# Fitting a helical minibinder to an Fe-S oxidoreductase

A protein surface that mixes acidic side chains with aromatic rings poses an awkward chemical problem. Carboxylates are costly to pull out of water, while rings tend to favor burial, and a binder has to accommodate both within a small area. This site on an Fe-S oxidoreductase from an unclassified Sulfuricurvum presented that mixture to a 64-residue minibinder with two helices. All structures and binding effects here are model predictions, and experiments might disagree.

Target sequence: MQTVIPATATTPKITIDKSRNFFSFEGESFPEDVKAFFDPIMSPIESHLRSLNDSQVTFEFFLTYFNSASTKVFFNLFTLLEDVSEFNLINVDWKFHAEDDTAEEFGREFQEDLSNVNFNFVAI

Starting binder: MEERIRRRLRTSRRWLLFMLDARIEFEDDGGDNGDGSDVRYFRFLIEIEIRLRERLFRLRARLR

Folding the sequences together gives this model.
Amino acid sequence: MQTVIPATATTPKITIDKSRNFFSFEGESFPEDVKAFFDPIMSPIESHLRSLNDSQVTFEFFLTYFNSASTKVFFNLFTLLEDVSEFNLINVDWKFHAEDDTAEEFGREFQEDLSNVNFNFVAI
Amino acid sequence: MEERIRRRLRTSRRWLLFMLDARIEFEDDGGDNGDGSDVRYFRFLIEIEIRLRERLFRLRARLR
Repeated sequence: MQTVIPATATTPKITIDKSRNFFSFEGESFPEDVKAFFDPIMSPIESHLRSLNDSQVTFEFFLTYFNSASTKVFFNLFTLLEDVSEFNLINVDWKFHAEDDTAEEFGREFQEDLSNVNFNFVAI
Repeated sequence: MEERIRRRLRTSRRWLLFMLDARIEFEDDGGDNGDGSDVRYFRFLIEIEIRLRERLFRLRARLR
């Protein structure tokens, strides 16, 4: 079953497909209450990922801006991905507009802190 | 050519707000004691800030 949380002016479009192990974050993220927005989304994702073994998981990110509070959410998510990558194949598609050097740099900096998560950088 | 640099500077202004927010978050946490993940996150933010400042400096230099 796929759940799609539509984008708003301050929050990204989020796609959650547990049956295909596919998760997507697209747009901009600067909610006023980051915890209230993200906790109900991330907690089920974490529970699902920690239940997996020998599985392939794909995360897709196409973020054109995000504030520091959202960055902490994504940083914690990538830490979780590193944790579960010991027993699973974890792929991250980090998409960015070709002229958005900052978005690309964020993706590469997230990757440098991880050893076993497969990043694919896609300039659009 | 100058229009492309100006567009990149406007995009970078939104990322400057990111830097301000990150500094406010750091000051509020005040070293309130070590969660090891907080230390890794703080280092990550410092690296991003350094890289963003370098990019902004180079973009401004190209306008002069």

Each variant was made from, and compared with, the best design so far, called the template. Replacements always refer to the binder.

## The two binder helices

R14W/R40Y/L52S scored below the starting design. It exchanged an arginine on each helix for an aromatic residue and made a helix 2 leucine polar. Neither design could be placed reliably on the target, so no contacts explained the difference.

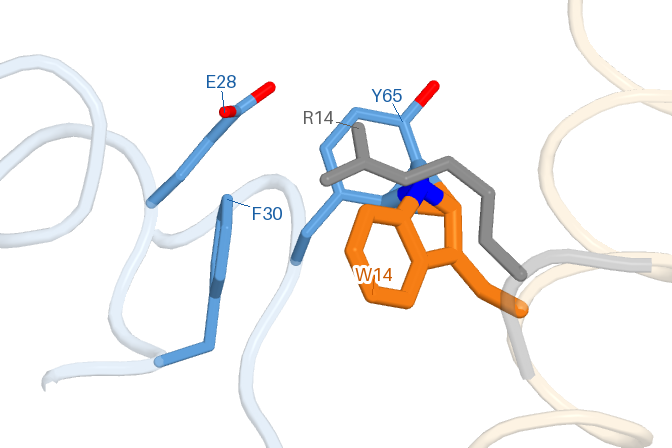
R14W near target E28, F30 and Y65, with the old side chain in gray, the new one in orange and target residues in blue. Dashes in these pictures mark polar contacts in a single prediction; the text goes by what most predictions agree on, which may be fewer bonds.

R4K/S37W was predicted to be neutral. K4, early in helix 1, found no lasting partner, and W37 in helix 2 only grazed target K72. The starting design remained the template.

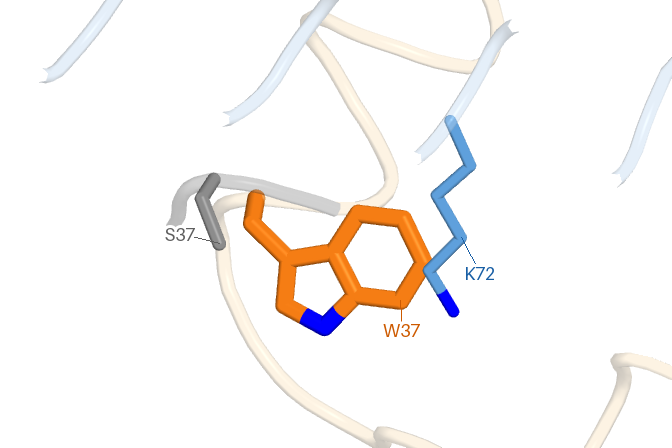
S37W beside target K72.

T11R/S12A/E47N was predicted to be beneficial and became the template. On helix 2, N47 lay against target E109 and hydrogen-bonded to it. On helix 1, R11 brushed target D100 and T102, and A12 also skimmed T102. Removing a negative charge and adding a positive one plausibly suited this acidic surface, although no replacement was tested alone.

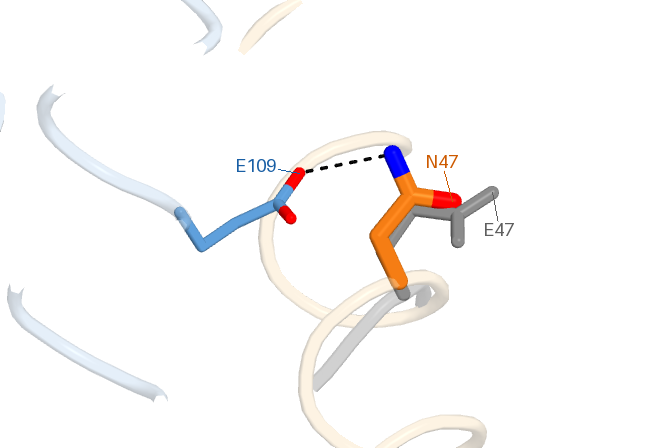
E47N beside target E109.

## Along the target's acidic helix

Predicted affinity was essentially unchanged by I48V/L59M, which was not kept. The smaller V48 rested on target F106 and E109, as isoleucine had. Near the end of helix 2, M59 made fuller contact with target D101 than leucine had, without a net benefit.

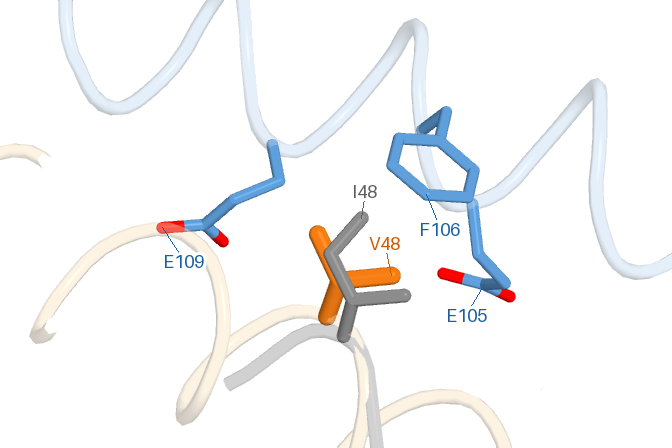
I48V with target E105, F106 and E109.

R4M/R51K scored above the template and replaced it. M4 gave up a salt bridge to target E99, while K51 kept arginine's bridges to target E105 and E109. Elsewhere, binder R7, R8 and W15 gained contacts with target E99, A98 and T64, respectively, while binder F18 and R55 lost some. The replaced residues gained nothing obvious, so a shift in the overall fit may have been responsible.

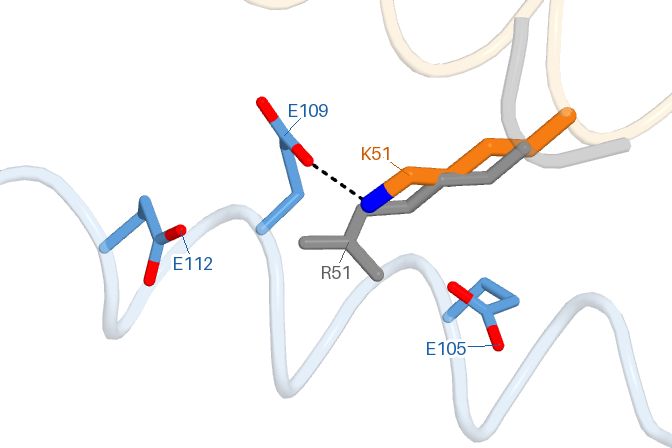
R51K among target E105, E109 and E112.

## Around the target's Y65 loop and F106

R14F/D21K/Y41K was predicted to weaken binding greatly. In the template, R14 paired with target E28 and leaned on Y65, D21 hydrogen-bonded to target S68, and Y41 covered target T71, K72 and F75. The variant had no dependable binding position. Losing those interactions and placing a lysine near target K72 could both have contributed.

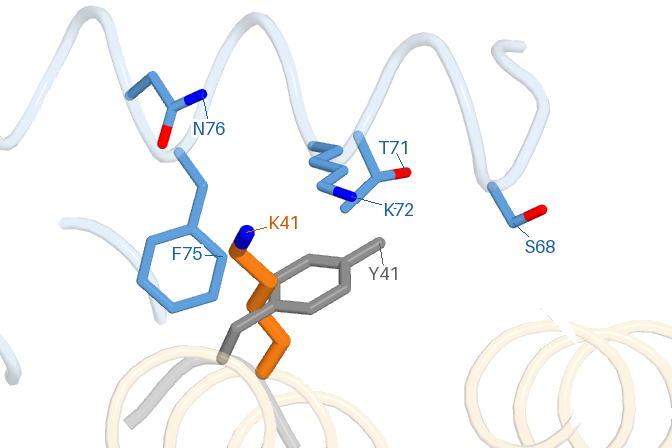
Y41K with target S68, T71, K72, F75 and N76.

R8F/L17V/F18W was expected to be a weaker binder. F8 lost arginine's contacts, including a salt bridge to target D101, and the shorter V17 no longer reached target Y65. W18 preserved phenylalanine's packing and formed hydrogen bonds to target T71 and the F66 backbone, but these apparently did not offset the losses along helix 1.

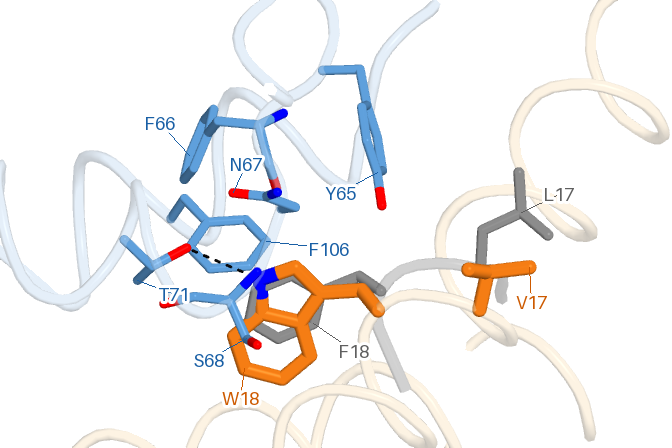
F18W and L17V with target Y65, F66, N67, S68, T71 and F106.

With D21Q/I48S, predicted affinity was lower. D21 had hydrogen-bonded to target S68, and I48 had covered target F106 and E109. Serine offers little nonpolar surface to an aromatic ring, a possible cause, but the variant's placement was too uncertain to trace new contacts.

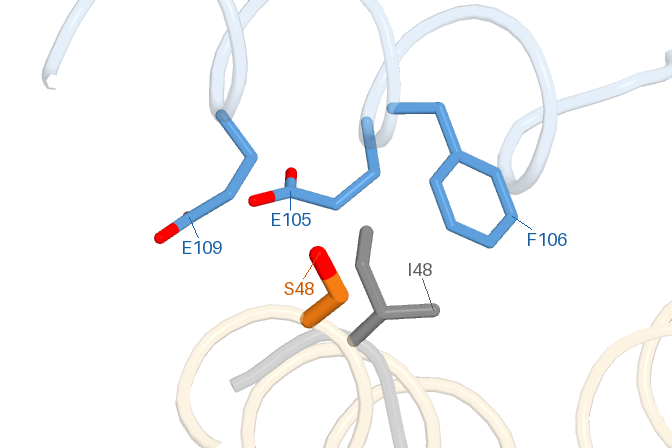
I48S near target E105, F106 and E109.

W15G/F18V/R55M was predicted to strengthen binding greatly and was carried forward. W15 had spread across target residues including Y65, F66, T102 and F106, whereas glycine only grazed F106. V18 sat against target Y65, N67 and S68, giving up phenylalanine's reach to T71 and F106. On helix 2, M55 traded salt bridges for packing across target D101, T102 and E105.

Meanwhile, the backbone of binder A12 gained a hydrogen bond to target T102, and binder M19 reached target F106. Glycine usually destabilizes helices, but removing bulk may have let helix 1 settle closer. The three contributions could not be separated.

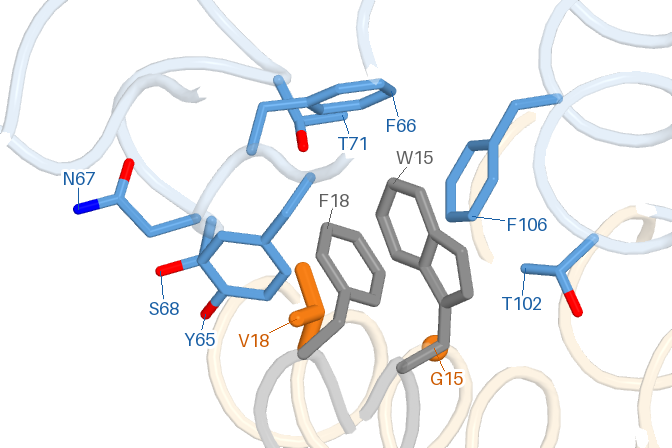
F18V and W15G with target Y65, F66, N67, S68, T71, T102 and F106.

The single replacement M19I was predicted to be beneficial and joined the template. Both side chains rested on target F106, and binder K51 lost its packing against target E105, so the contacts did not explain the gain. The branched, less flexible isoleucine may have fitted the ring at a smaller cost in mobility.

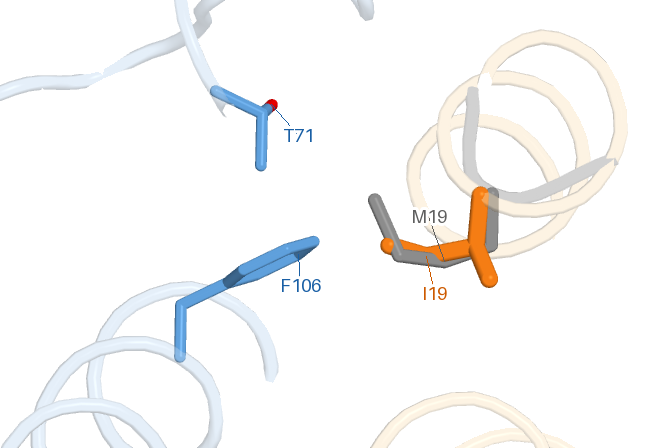
M19I with target T71 and F106.

## The target's acidic loop and aromatic patch

R11G/F44S scored far below the template. Glycine removed the salt bridge from binder R11 to target D100. F44 had nestled among target T71, F75, E109 and F110, while serine reached only E109, adding a hydrogen bond. That bond was probably poor compensation for a lost charge pair and lost aromatic packing.

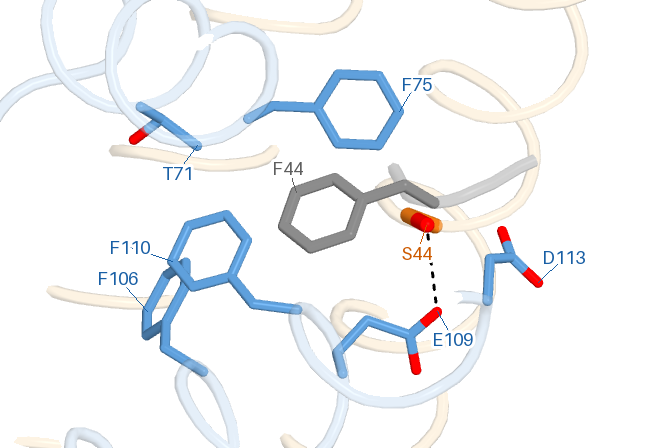
F44S with target T71, F75, F106, E109, F110 and D113.

R11Y/I19V/L52W was predicted to be strongly deleterious. Y11 lay against target E99 and D100 but could not form arginine's salt bridge. V19 still touched target F106, and W52 extended leucine's F106 contact to target T102 and E105. Binder R14, F44 and N47 each lost an interaction, suggesting that the added bulk disturbed the fit elsewhere.

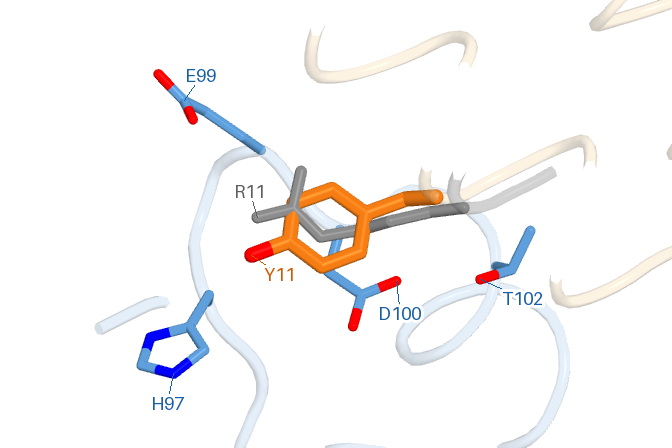
R11Y with target H97, E99, D100 and T102.

For R8Y/D21L/E25N, predicted affinity was much lower. Y8 touched target E99 in place of arginine's salt bridge to D101, and the shorter N25 lost glutamate's hydrogen bond to target S68. Binder position 21 only skimmed S68 before and after, so the lost polar links at either end of helix 1 offered the likelier explanation.

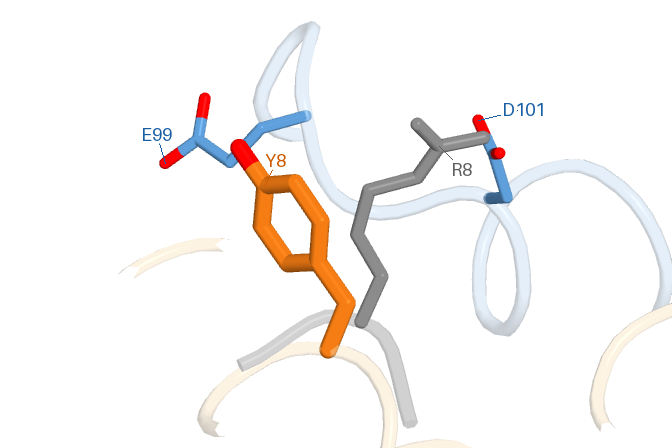
R8Y near target E99 and D101.

R14P/I19V was expected to be a far weaker binder. R14 had hydrogen-bonded to the backbone of target T64 and leaned on Y65, and I19 had covered target F106. The variant could not be positioned with confidence. Proline was the natural suspect because it interrupts a helix's backbone hydrogen bonds, although I19V was never tested alone.

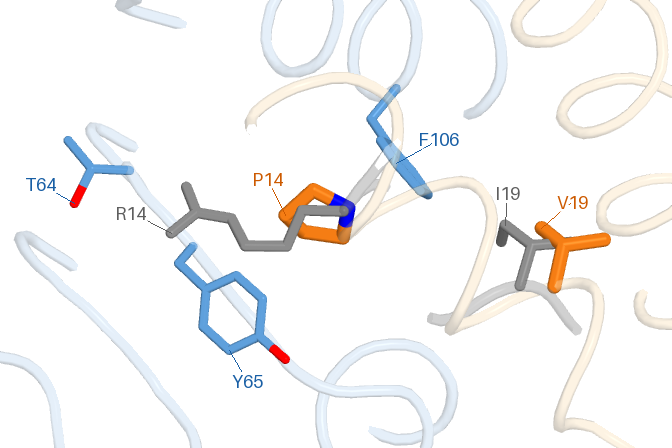
R14P and I19V with target T64, Y65 and F106.

R11E/F44H was predicted to weaken binding sharply. E11 put a negative charge beside target D100, turning attraction into likely repulsion. H44 kept contact with target F75 and hydrogen-bonded to E109 and D113, but left T71 and F110. Nearby, binder R40 lost its links to target F75, T79 and D113.

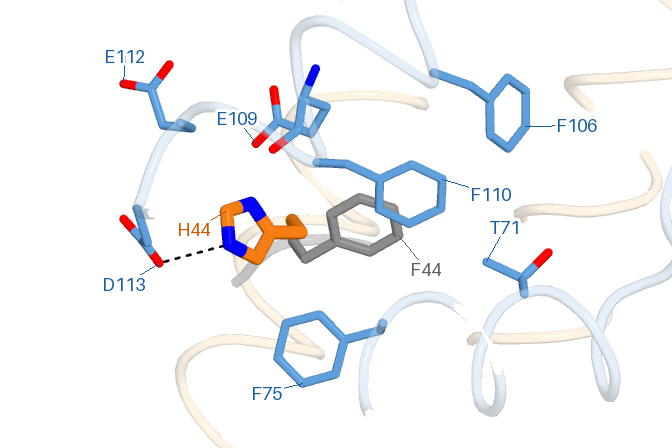
F44H with target T71, F75, F106, E109, F110, E112 and D113.

## The rim of the interface

R11M/R14K/E25F scored below the template. M11 still lay on target D100 and K14 on target Y65, but the D100 salt bridge and the hydrogen bond to target T64 disappeared. F25 found no steady partner where glutamate had bonded to target S68. Packing alone seemed an inadequate substitute for these polar interactions.

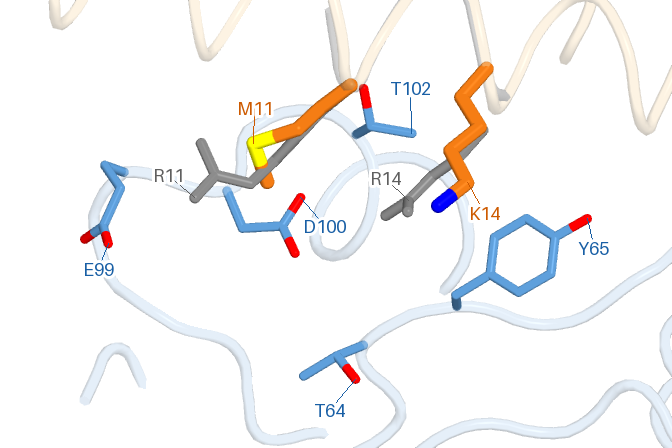
R11M and R14K with target T64, Y65, E99, D100 and T102.

R40F/M55F was predicted to be deleterious. R40 had lain on target F75, hydrogen-bonded to T79 and paired with D113, while phenylalanine merely brushed F75 and D113. F55 retained methionine's contacts with target D101 and E105 but lost T102. Rigid rings may have followed this surface less well than flexible chains.

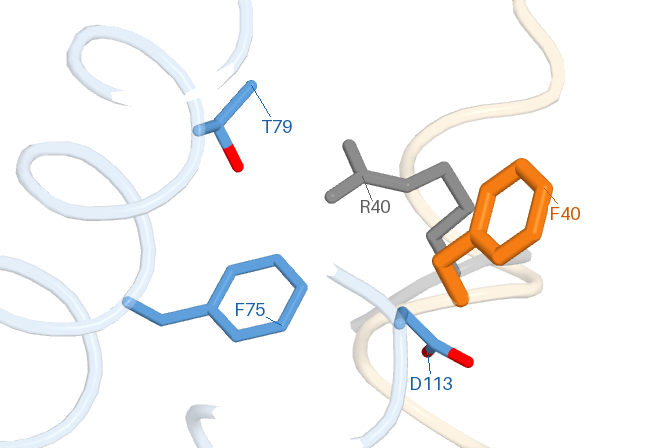
R40F with target F75, T79 and D113.

## What this target wants from a binder

The best design was the M19I variant, which scored far above the start and carried R4M/T11R/S12A/W15G/F18V/M19I/E47N/R51K/R55M in all.

Its sequence: MEEMIRRRLRRARRGLLVILDARIEFEDDGGDNGDGSDVRYFRFLINIEIKLREMLFRLRARLR

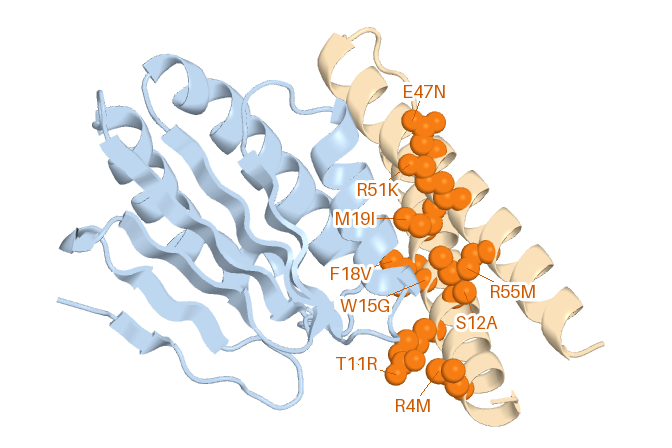
The whole final complex, with the target in pale blue, the binder in pale orange and side chains that differ from the start as orange spheres.

The predictions favored a nonpolar center, with binder I19, I48 and L52 around target F106, and binder Y41 and F44 against target F75. Isoleucine's advantage over methionine at position 19 was the only preference isolated by a single replacement; the rest were inferred from combinations. Small residues at binder positions 12, 15 and 18 appeared to help helix 1 fit, while M55 covered the start of the target's acidic helix.

Around that center, the predictions favored positive charges facing the target's acids: binder R7, R8, R11, R40 and K51 paired with target E99, D101, D100, D113 and E109, respectively. Binder R14, E25 and N47 added hydrogen bonds to target T64, S68 and E109.

The predictions argued against acidic or neutral replacements for binder R11, polar replacements at 44 or 48, proline within helix 1, and giving up D21. They also disfavored variants with aromatic rings at binder positions 8, 14, 40, 52 or 55, where a larger nonpolar surface did not bring a better modelled fit.